Mutating a minibinder against an EfeO-type cupredoxin-like protein

A histidine, with a ring able both to hydrogen-bond and to pack against other side chains, sat in a loop of the target, an EfeO-type cupredoxin-like domain-containing protein. A script chose mutations in an 84-residue helical minibinder against this target, building each candidate on the best sequence so far, the working design. Every structure and outcome here came from computation, and nothing was measured.

Target sequence: MSWRLFFFVLATSTLIAWPTSATPPATQVLMDSGSPYYVPAAVTVTAGGAIRWENPTPTHHTVTHDACLEETGRCAFDSGAVEPGGAYTIPSLPPGRYPYQCRIHPIMRGMIIVTESPLLPSQT

Starting binder sequence: MSIEKWRREMKKIFKNVSGETLLKRFDEFIEELYKEYGGELTKEDAEEIKEFLENDLGINEKNISEEEAKELLRFLIREFLKNR

Co-folded model of the target and the binder:
């Protein structure tokens, strides 16, 4: 009498592999000593995308969300001084618009636009 | 507003900046800075800023150009005067 339960070997095994999601590549912004002081001055990223600033200039700069400068503002990011040759990365931001500046050099201004993750292309 | 708020904010902003280097530049430029601020920057204010540069910032051997040091010092002073 063979009671080998191996025949229950799992015609219906539900082992679920975790879906792998692609992480979007980081969007790059270069700091510059001339206008536009952030290159590109405006960037659009999909939600979940990282943004990386690099400072190839010989001077210190910041990446400061304008709301951080307001008493009642919702500060979303503020790098502090980014040294020459340094970098600053924001891993993700919620959808929205984020004007920012250098606190040290207020003439340096930029814009981050975060859109919702792309879904199926709109047919309408 | 307070000097303690200014210390916390500047320490965060300048965590990667050499306090020793800025202090040397501050001493070099202090008479020019007094004139630039038209008496608004007092000797007592300057002593508070020097204490911050000496005690609150780390040591970093990276060079800071004369012009960069002036820009950073002007920023420090503007923020100090706003908060005192």
């Amino acid at each position: 009498m063979s009671w080998r339960l191996f025949f229950f070997v799992l015609a219906t095994s539900t082992l679920i592999a975790w879906p792998t999601s692609a992480t979007p590549p980081a969007t790059q912004v270069l700091m510059d000593s001339g206008s536009p002081y952030y290159v590109p001055a405006a960037v659009t990223v999909t939600a979940g995308g990282a943004i990386r600033w690099e400072n190839p200039t010989p001077t210190h700069h910041t990446v400061t969300h304008d709301a951080c400068l307001e008493e009642t503002g919702r500060c979303a990011f503020d790098s502090g001084a980014v040294e020459p040759g340094g970098a600053y990365t924001i891993p993700s931001l919620p959808p929205g618009r984020y004007p920012y500046q250098c606190r040290i050099h207020p003439i340096m201004r930029g814009m981050i636009i975060v859109t919702e993750s792309p879904l199926l292309p709109s047919q309408t | 507003m307070s000097i303690e708020k200014w210390r916390r904010e500047m320490k965060k902003i300048f965590k990667n900046v050499s306090g020793e280097t800025l202090l040397k530049r501050f001493d070099e430029f202090i008479e020019e800075l007094y004139k630039e601020y038209g008496g608004e920057l007092t000797k007592e204010d300057a002593e508070e800023i020097k204490e911050f540069l000496e005690n609150d910032l780390g040591i970093n051997e990276k060079n800071i150009s004369e012009e960069e040091a002036k820009e950073l010092l002007r920023f420090l002073i503007r923020e100090f005067l706003k908060n005192r």

The first candidate changed glutamate 68 to aspartate, in the binder's fourth helix, and was predicted to improve binding greatly. The starting binder could not be placed reliably on the target. Now Asp68 rested against the target's Thr59 and His60, hydrogen-bonding to both the backbone and the ring of the histidine. Aspartate is one methylene shorter than glutamate, which may have let the helix settle closer to this loop. This became the working design.

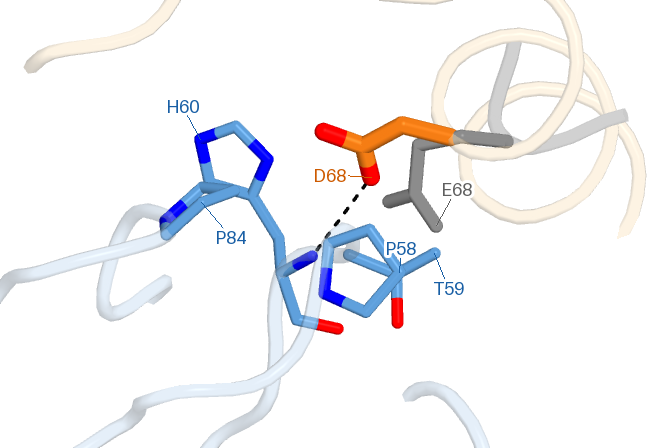
Binder glutamate 68 to aspartate, with the old side chain gray, the new one orange, and target Pro58, Thr59, His60 and Pro84 blue. These views use one predicted model apiece and draw its polar contacts as dashes; some don't hold up in repeat predictions, and the text doesn't count them.

Changing phenylalanine 75 to glutamine, further along that helix, was predicted to be highly deleterious. The ring had lain against the target's Arg103 and Ile104, whereas the glutamine met the target's Tyr37 and His105 in a different binding arrangement. A broad hydrophobic surface here probably helped hold the binder in place. Phe75 was retained.

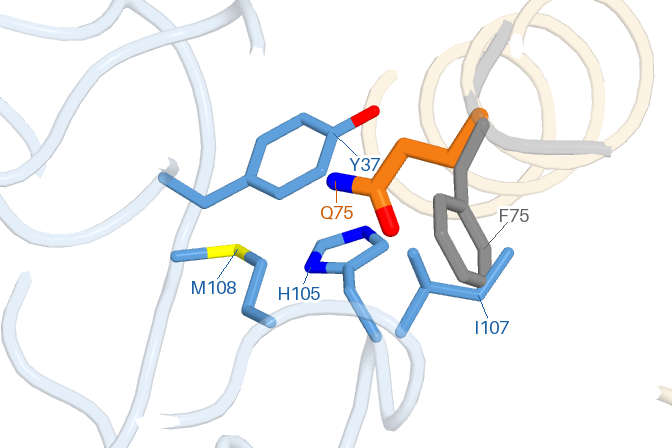
Phenylalanine 75 to glutamine, with the old binder overlaid on the new pose, near target Tyr37, His105, Ile107 and Met108.

With arginine 78 to tyrosine, also in the fourth helix, the modelled interface deteriorated sharply. Arg78 had hydrogen-bonded to the target's backbone at Arg103 and Ile104 and leaned on its Pro106. Tyrosine found no lasting partner, and binder Ile13 left target Gly80. Arginine's long, flexible reach and its hydrogen-bond donors likely suited this stretch of backbone, and the mutation was dropped.

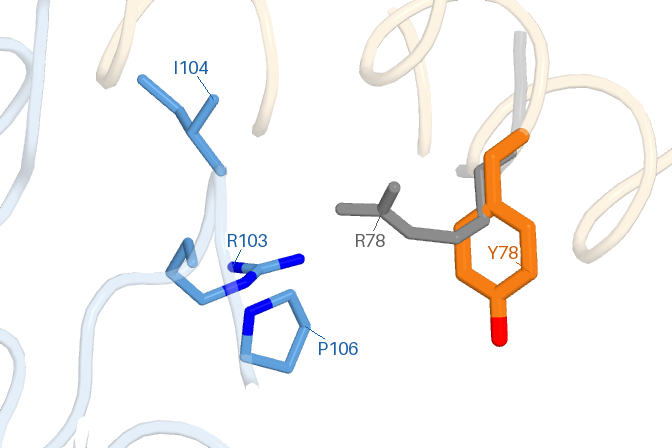
Arginine 78 to tyrosine, with target Arg103, Ile104 and Pro106.

Glutamate 71 to aspartate, one helical turn from position 68, was predicted to be beneficial. Both side chains touched the target's His105 and hydrogen-bonded to it, so the contacts did not explain the gain. Possibly the shorter chain gave up less freedom in making the same bond. Asp71 joined the working design.

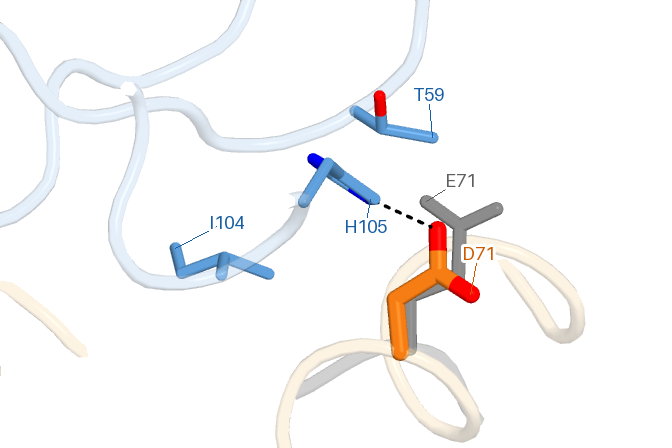
Glutamate 71 to aspartate, with target Thr59, Ile104 and His105.

The next candidate combined valine 17 to phenylalanine, threonine 21 to glutamate and aspartate 68 to glutamate, and was predicted to destabilize the complex severely. In a binder loop, Phe17 pressed on the target's His60, which valine had only grazed. Position 21, in the second helix, had no steady contact either way. Glu68 kept the hydrogen bonds to His60 but no longer packed against it.

Elsewhere, binder Leu72 and Arg78 gained packing, while binder Ile13 lost its contact with target Gly80 and its backbone hydrogen bond to target Ala81, and binder Glu67 left target Thr59. This candidate alone could not assign blame, and none of its mutations was kept.

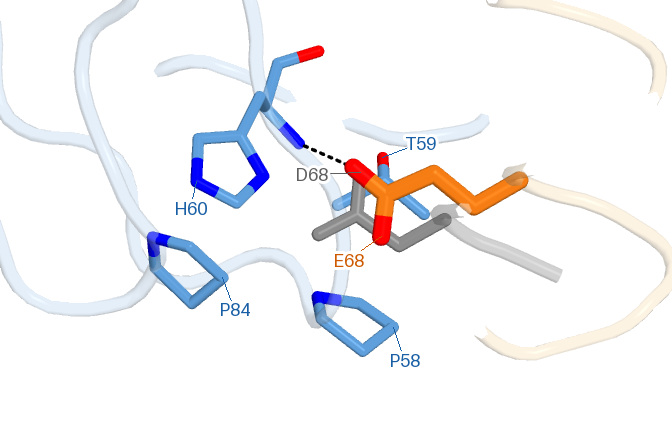
Aspartate 68 to glutamate, with target Pro58, Thr59, His60 and Pro84.

Glutamate 67 to leucine, aspartate 68 to glutamine and arginine 78 to tyrosine, all in the fourth helix, were together predicted to be very harmful. Leu67 gave up the target's Thr59 and merely brushed its Pro58. Gln68 still touched target His60 but hydrogen-bonded to the Pro58 backbone instead, and Tyr78 again lacked a partner. Since the tyrosine had fared badly alone, the cost of the other mutations was unclear. The set was discarded.

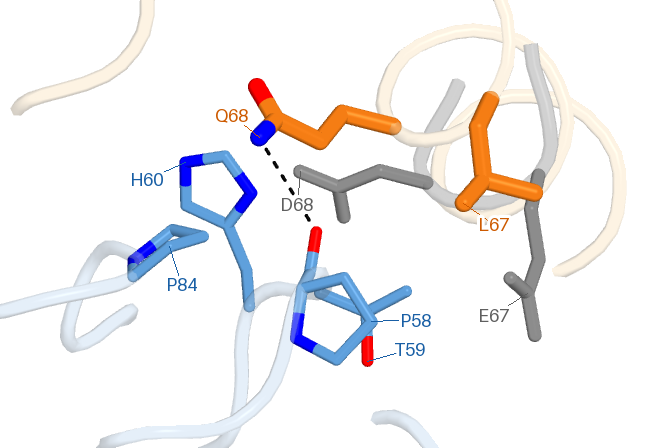
Aspartate 68 to glutamine and glutamate 67 to leucine, with target Pro58, Thr59, His60 and Pro84.

On its own, aspartate 68 to glutamate was predicted to impair binding greatly. The longer side chain kept its bond to the ring of target His60 and reached target Pro84, but lost the bond to the histidine's backbone. Binder Ile13 and Glu67 also parted from target Gly80 and Thr59, respectively. With the charge unchanged, added length was the likely cause, and it could have sufficed to spoil the earlier combination containing Glu68. Asp68 stayed.

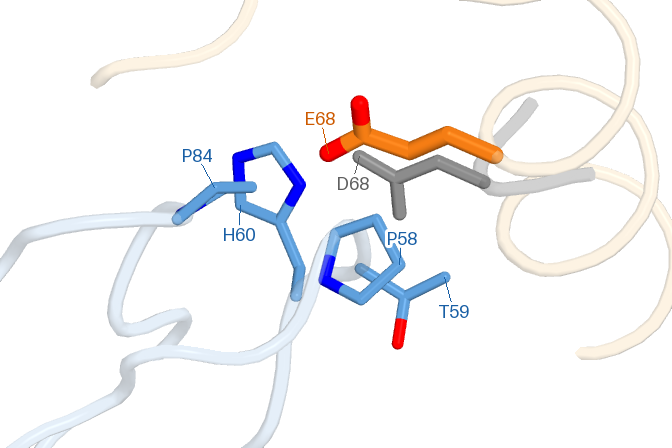
Aspartate 68 to glutamate, beside target Pro58, Thr59, His60 and Pro84.

Mutating aspartate 68 to methionine was predicted to be strongly deleterious. Methionine lay against the target's Pro58 and Pro84 instead of its Thr59 and His60, and the hydrogen bonds disappeared. The same contacts of binder Ile13 and Glu67 were lost again. Hydrophobic contact with prolines apparently could not replace a polar grip on the histidine, and the candidate was rejected.

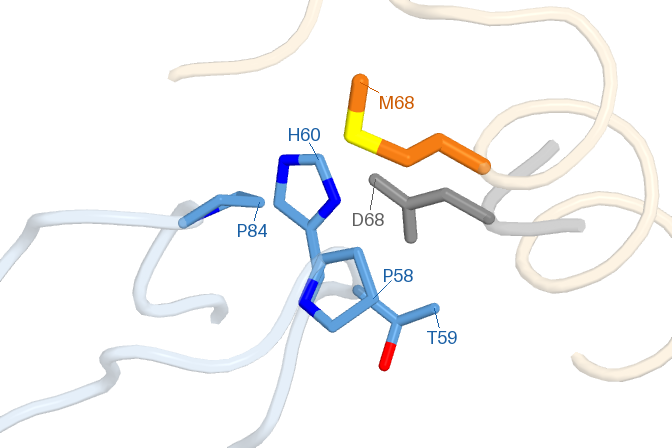
Aspartate 68 to methionine, with target Pro58, Thr59, His60 and Pro84.

When tyrosine 37 to phenylalanine was combined with aspartate 68 to glutamate and aspartate 71 to glutamate, the modelled interface deteriorated greatly. Position 37, in the second helix, engaged the target in neither form. Glu68 reproduced the aspartate's contacts this time, while Glu71 bonded to target His105 without packing against it. Binder Leu72 gained target Ile104, but Ile13 and Glu67 again lost packing, and Arg78 lost its bond to the backbone of target Arg103. Longer acids may have kept their own bonds at their neighbours' expense, though the effects could not be separated here. Nothing was carried forward.

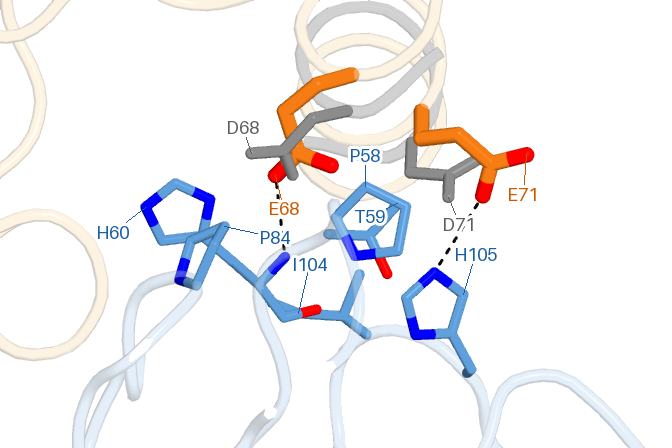
Aspartate 68 to glutamate and aspartate 71 to glutamate, with target residues including Thr59, His60, Ile104 and His105.

Aspartate 68 to serine was predicted to be harmful, though less so than the longer replacements. Serine preserved the hydrogen bonds to target His60 and the contact with target Thr59, but no longer packed against the histidine, and binder Ile13 left target Gly80. A short polar group thus seemed to do part of the job, with aspartate's size or charge perhaps supplying the rest. The working design kept Asp68.

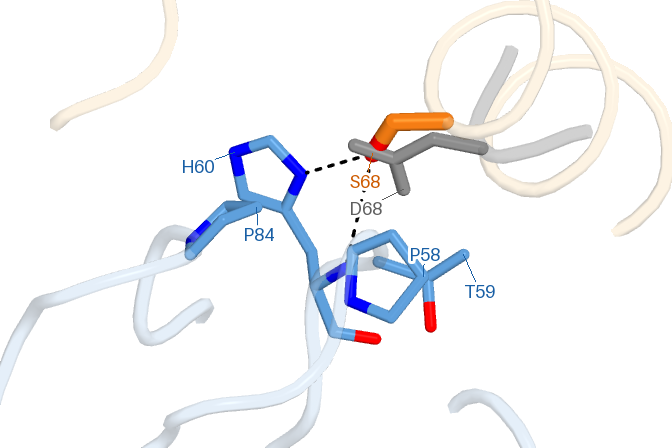
Aspartate 68 to serine, with target Pro58, Thr59, His60 and Pro84.

Phenylalanine 75 to tyrosine was predicted to be neutral. The ring still lay on the target's Arg103 and Ile104, a hydrogen bond to Arg103 appeared, and binder Leu72 reached Ile104. However, binder Glu9 and Glu79 lost their salt bridges to Arg103, and binder Arg78 lost its bond to the Ile104 backbone. Gains and losses may have cancelled. Set beside the glutamine result, this suggested that the aromatic ring was what mattered. Phe75 remained.

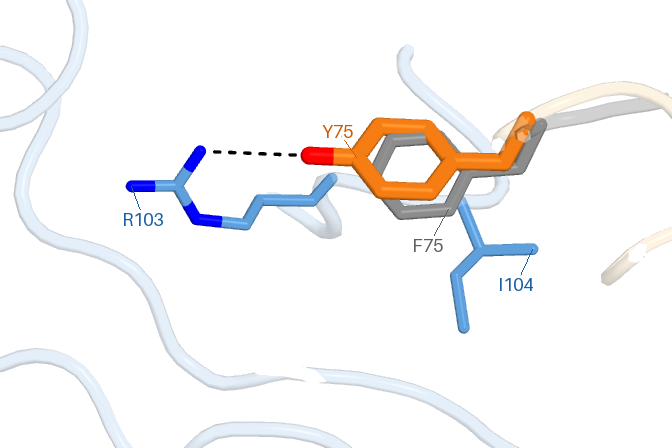
Phenylalanine 75 to tyrosine, with target Arg103 and Ile104.

A candidate carrying methionine 1 to glutamine, lysine 12 to arginine and phenylalanine 14 to leucine was predicted to stabilize the complex. None of the old residues had held a steady contact with the target, nor did Gln1 at the chain's tip. In the first helix, Arg12 formed a salt bridge with target Asp78, despite lying near the positive charge of target Arg103, and Leu14 skimmed target Ala81. Binder Val17 and Arg78 also settled against target His60 and Pro106, respectively. The salt bridge was a plausible contributor, but no mutation was tested alone. All three entered the working design.

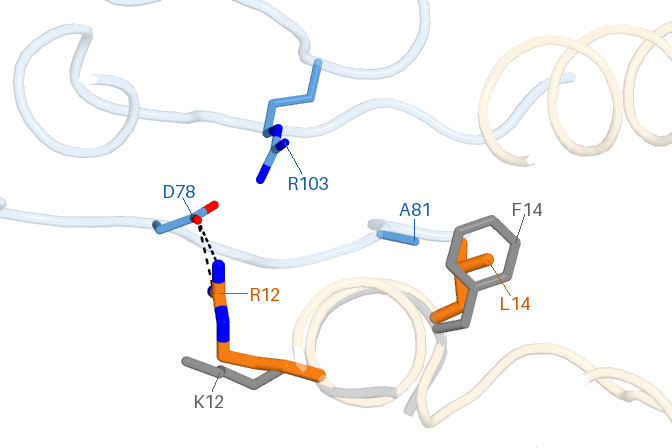
Lysine 12 to arginine and phenylalanine 14 to leucine, with target Asp78, Ala81 and Arg103.

Isoleucine 3 to valine, early in the first helix, was predicted to be harmless but brought no gain. Neither residue had a lasting contact with the target, so trimming the side chain presumably left the interface undisturbed. It was not adopted.

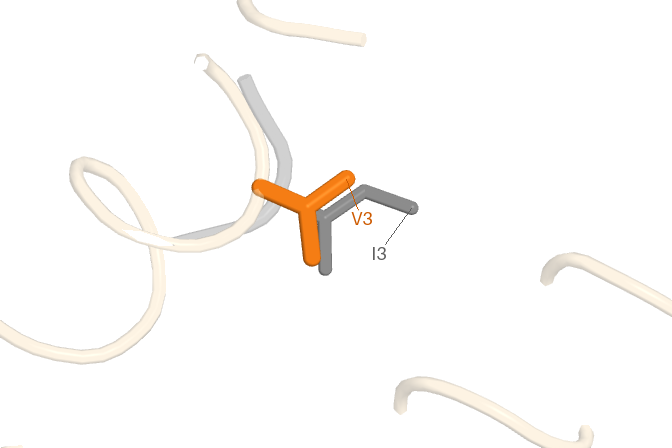
Isoleucine 3 to valine, with no target residue near enough to be drawn.

Changing aspartate 68 to leucine was predicted to destabilize the complex greatly. Leucine branches much as aspartate does and still touched the target's Thr59 and His60, but its side chain could not hydrogen-bond. Binder Glu67 also slipped off Thr59. Filling the space without the polar chemistry appeared insufficient, and Asp68 was kept.

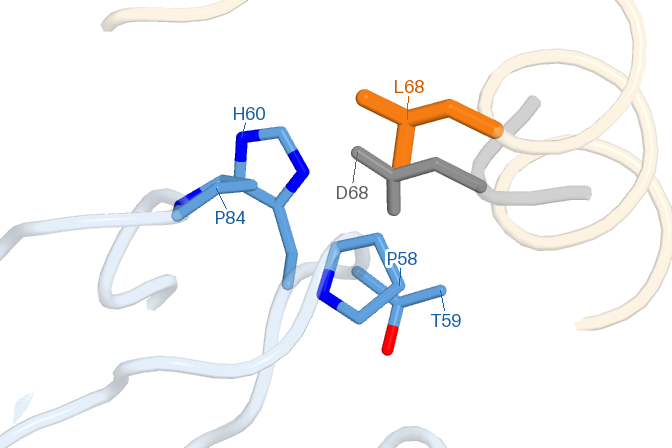
Aspartate 68 to leucine, with target Pro58, Thr59, His60 and Pro84.

Glutamate 67 to glutamine left predicted binding about the same. The position lost its contact with target Thr59, and the salt bridges from binder Glu9 and Glu79 to target Arg103 vanished. These contacts therefore seemed dispensable, and the loss of Glu67 packing in earlier candidates may have been a symptom of poor fit rather than its cause. The working design was unchanged.

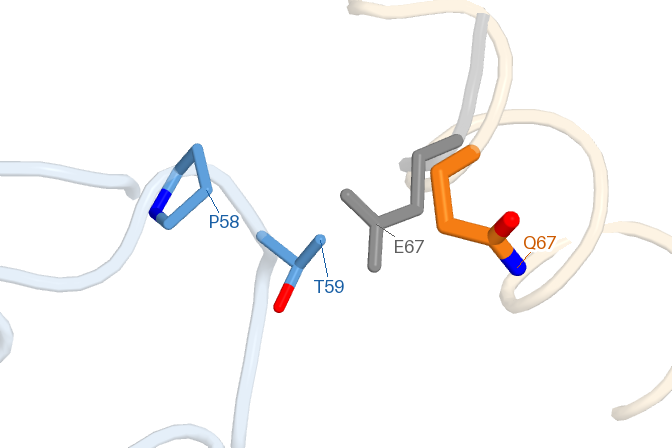
Glutamate 67 to glutamine, with target Pro58 and Thr59.

Lysine 62 to arginine, in the loop before the fourth helix, was predicted to be neutral. Lysine had formed a salt bridge with the target's Glu83, which arginine only brushed. That charge pair probably contributed little, and Lys62 stayed.

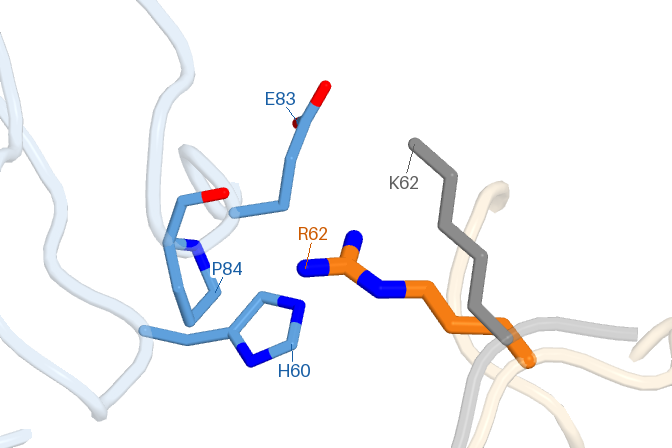
Lysine 62 to arginine, with target His60, Glu83 and Pro84.

The best design overall carried methionine 1 to glutamine, lysine 12 to arginine, phenylalanine 14 to leucine, glutamate 68 to aspartate and glutamate 71 to aspartate. Its interface was modelled with confidence, and it was predicted to bind far better than the start.

Final binder sequence: QSIEKWRREMKRILKNVSGETLLKRFDEFIEELYKEYGGELTKEDAEEIKEFLENDLGINEKNISEEDAKDLLRFLIREFLKNR

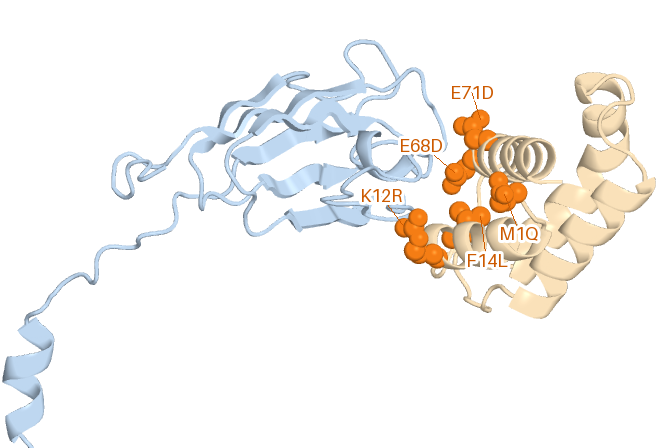
The whole final complex, with the target pale blue, the binder pale orange and side chains that differ from the start as orange spheres.

Against these target loops, the predictions favored an interface carried mainly by the binder's fourth helix. They preferred aspartate at 68, bonded to the ring and backbone of target His60, and aspartate over glutamate at 71, facing target His105. They also favored an aromatic ring at 75 against target Arg103 and Ile104, and arginine at 78 reaching the backbone of those residues. Binder Ile13, Val17 and Leu72 supplied hydrophobic packing, and Arg12 opposite target Asp78 was favored as part of a group of mutations. Conservative changes at binder positions 3, 62 and 67 made little difference. The choices the predictions disfavored were serine at 68 and, far more strongly, a longer or nonpolar side chain at 68, glutamine in place of the ring at 75, and tyrosine at 78.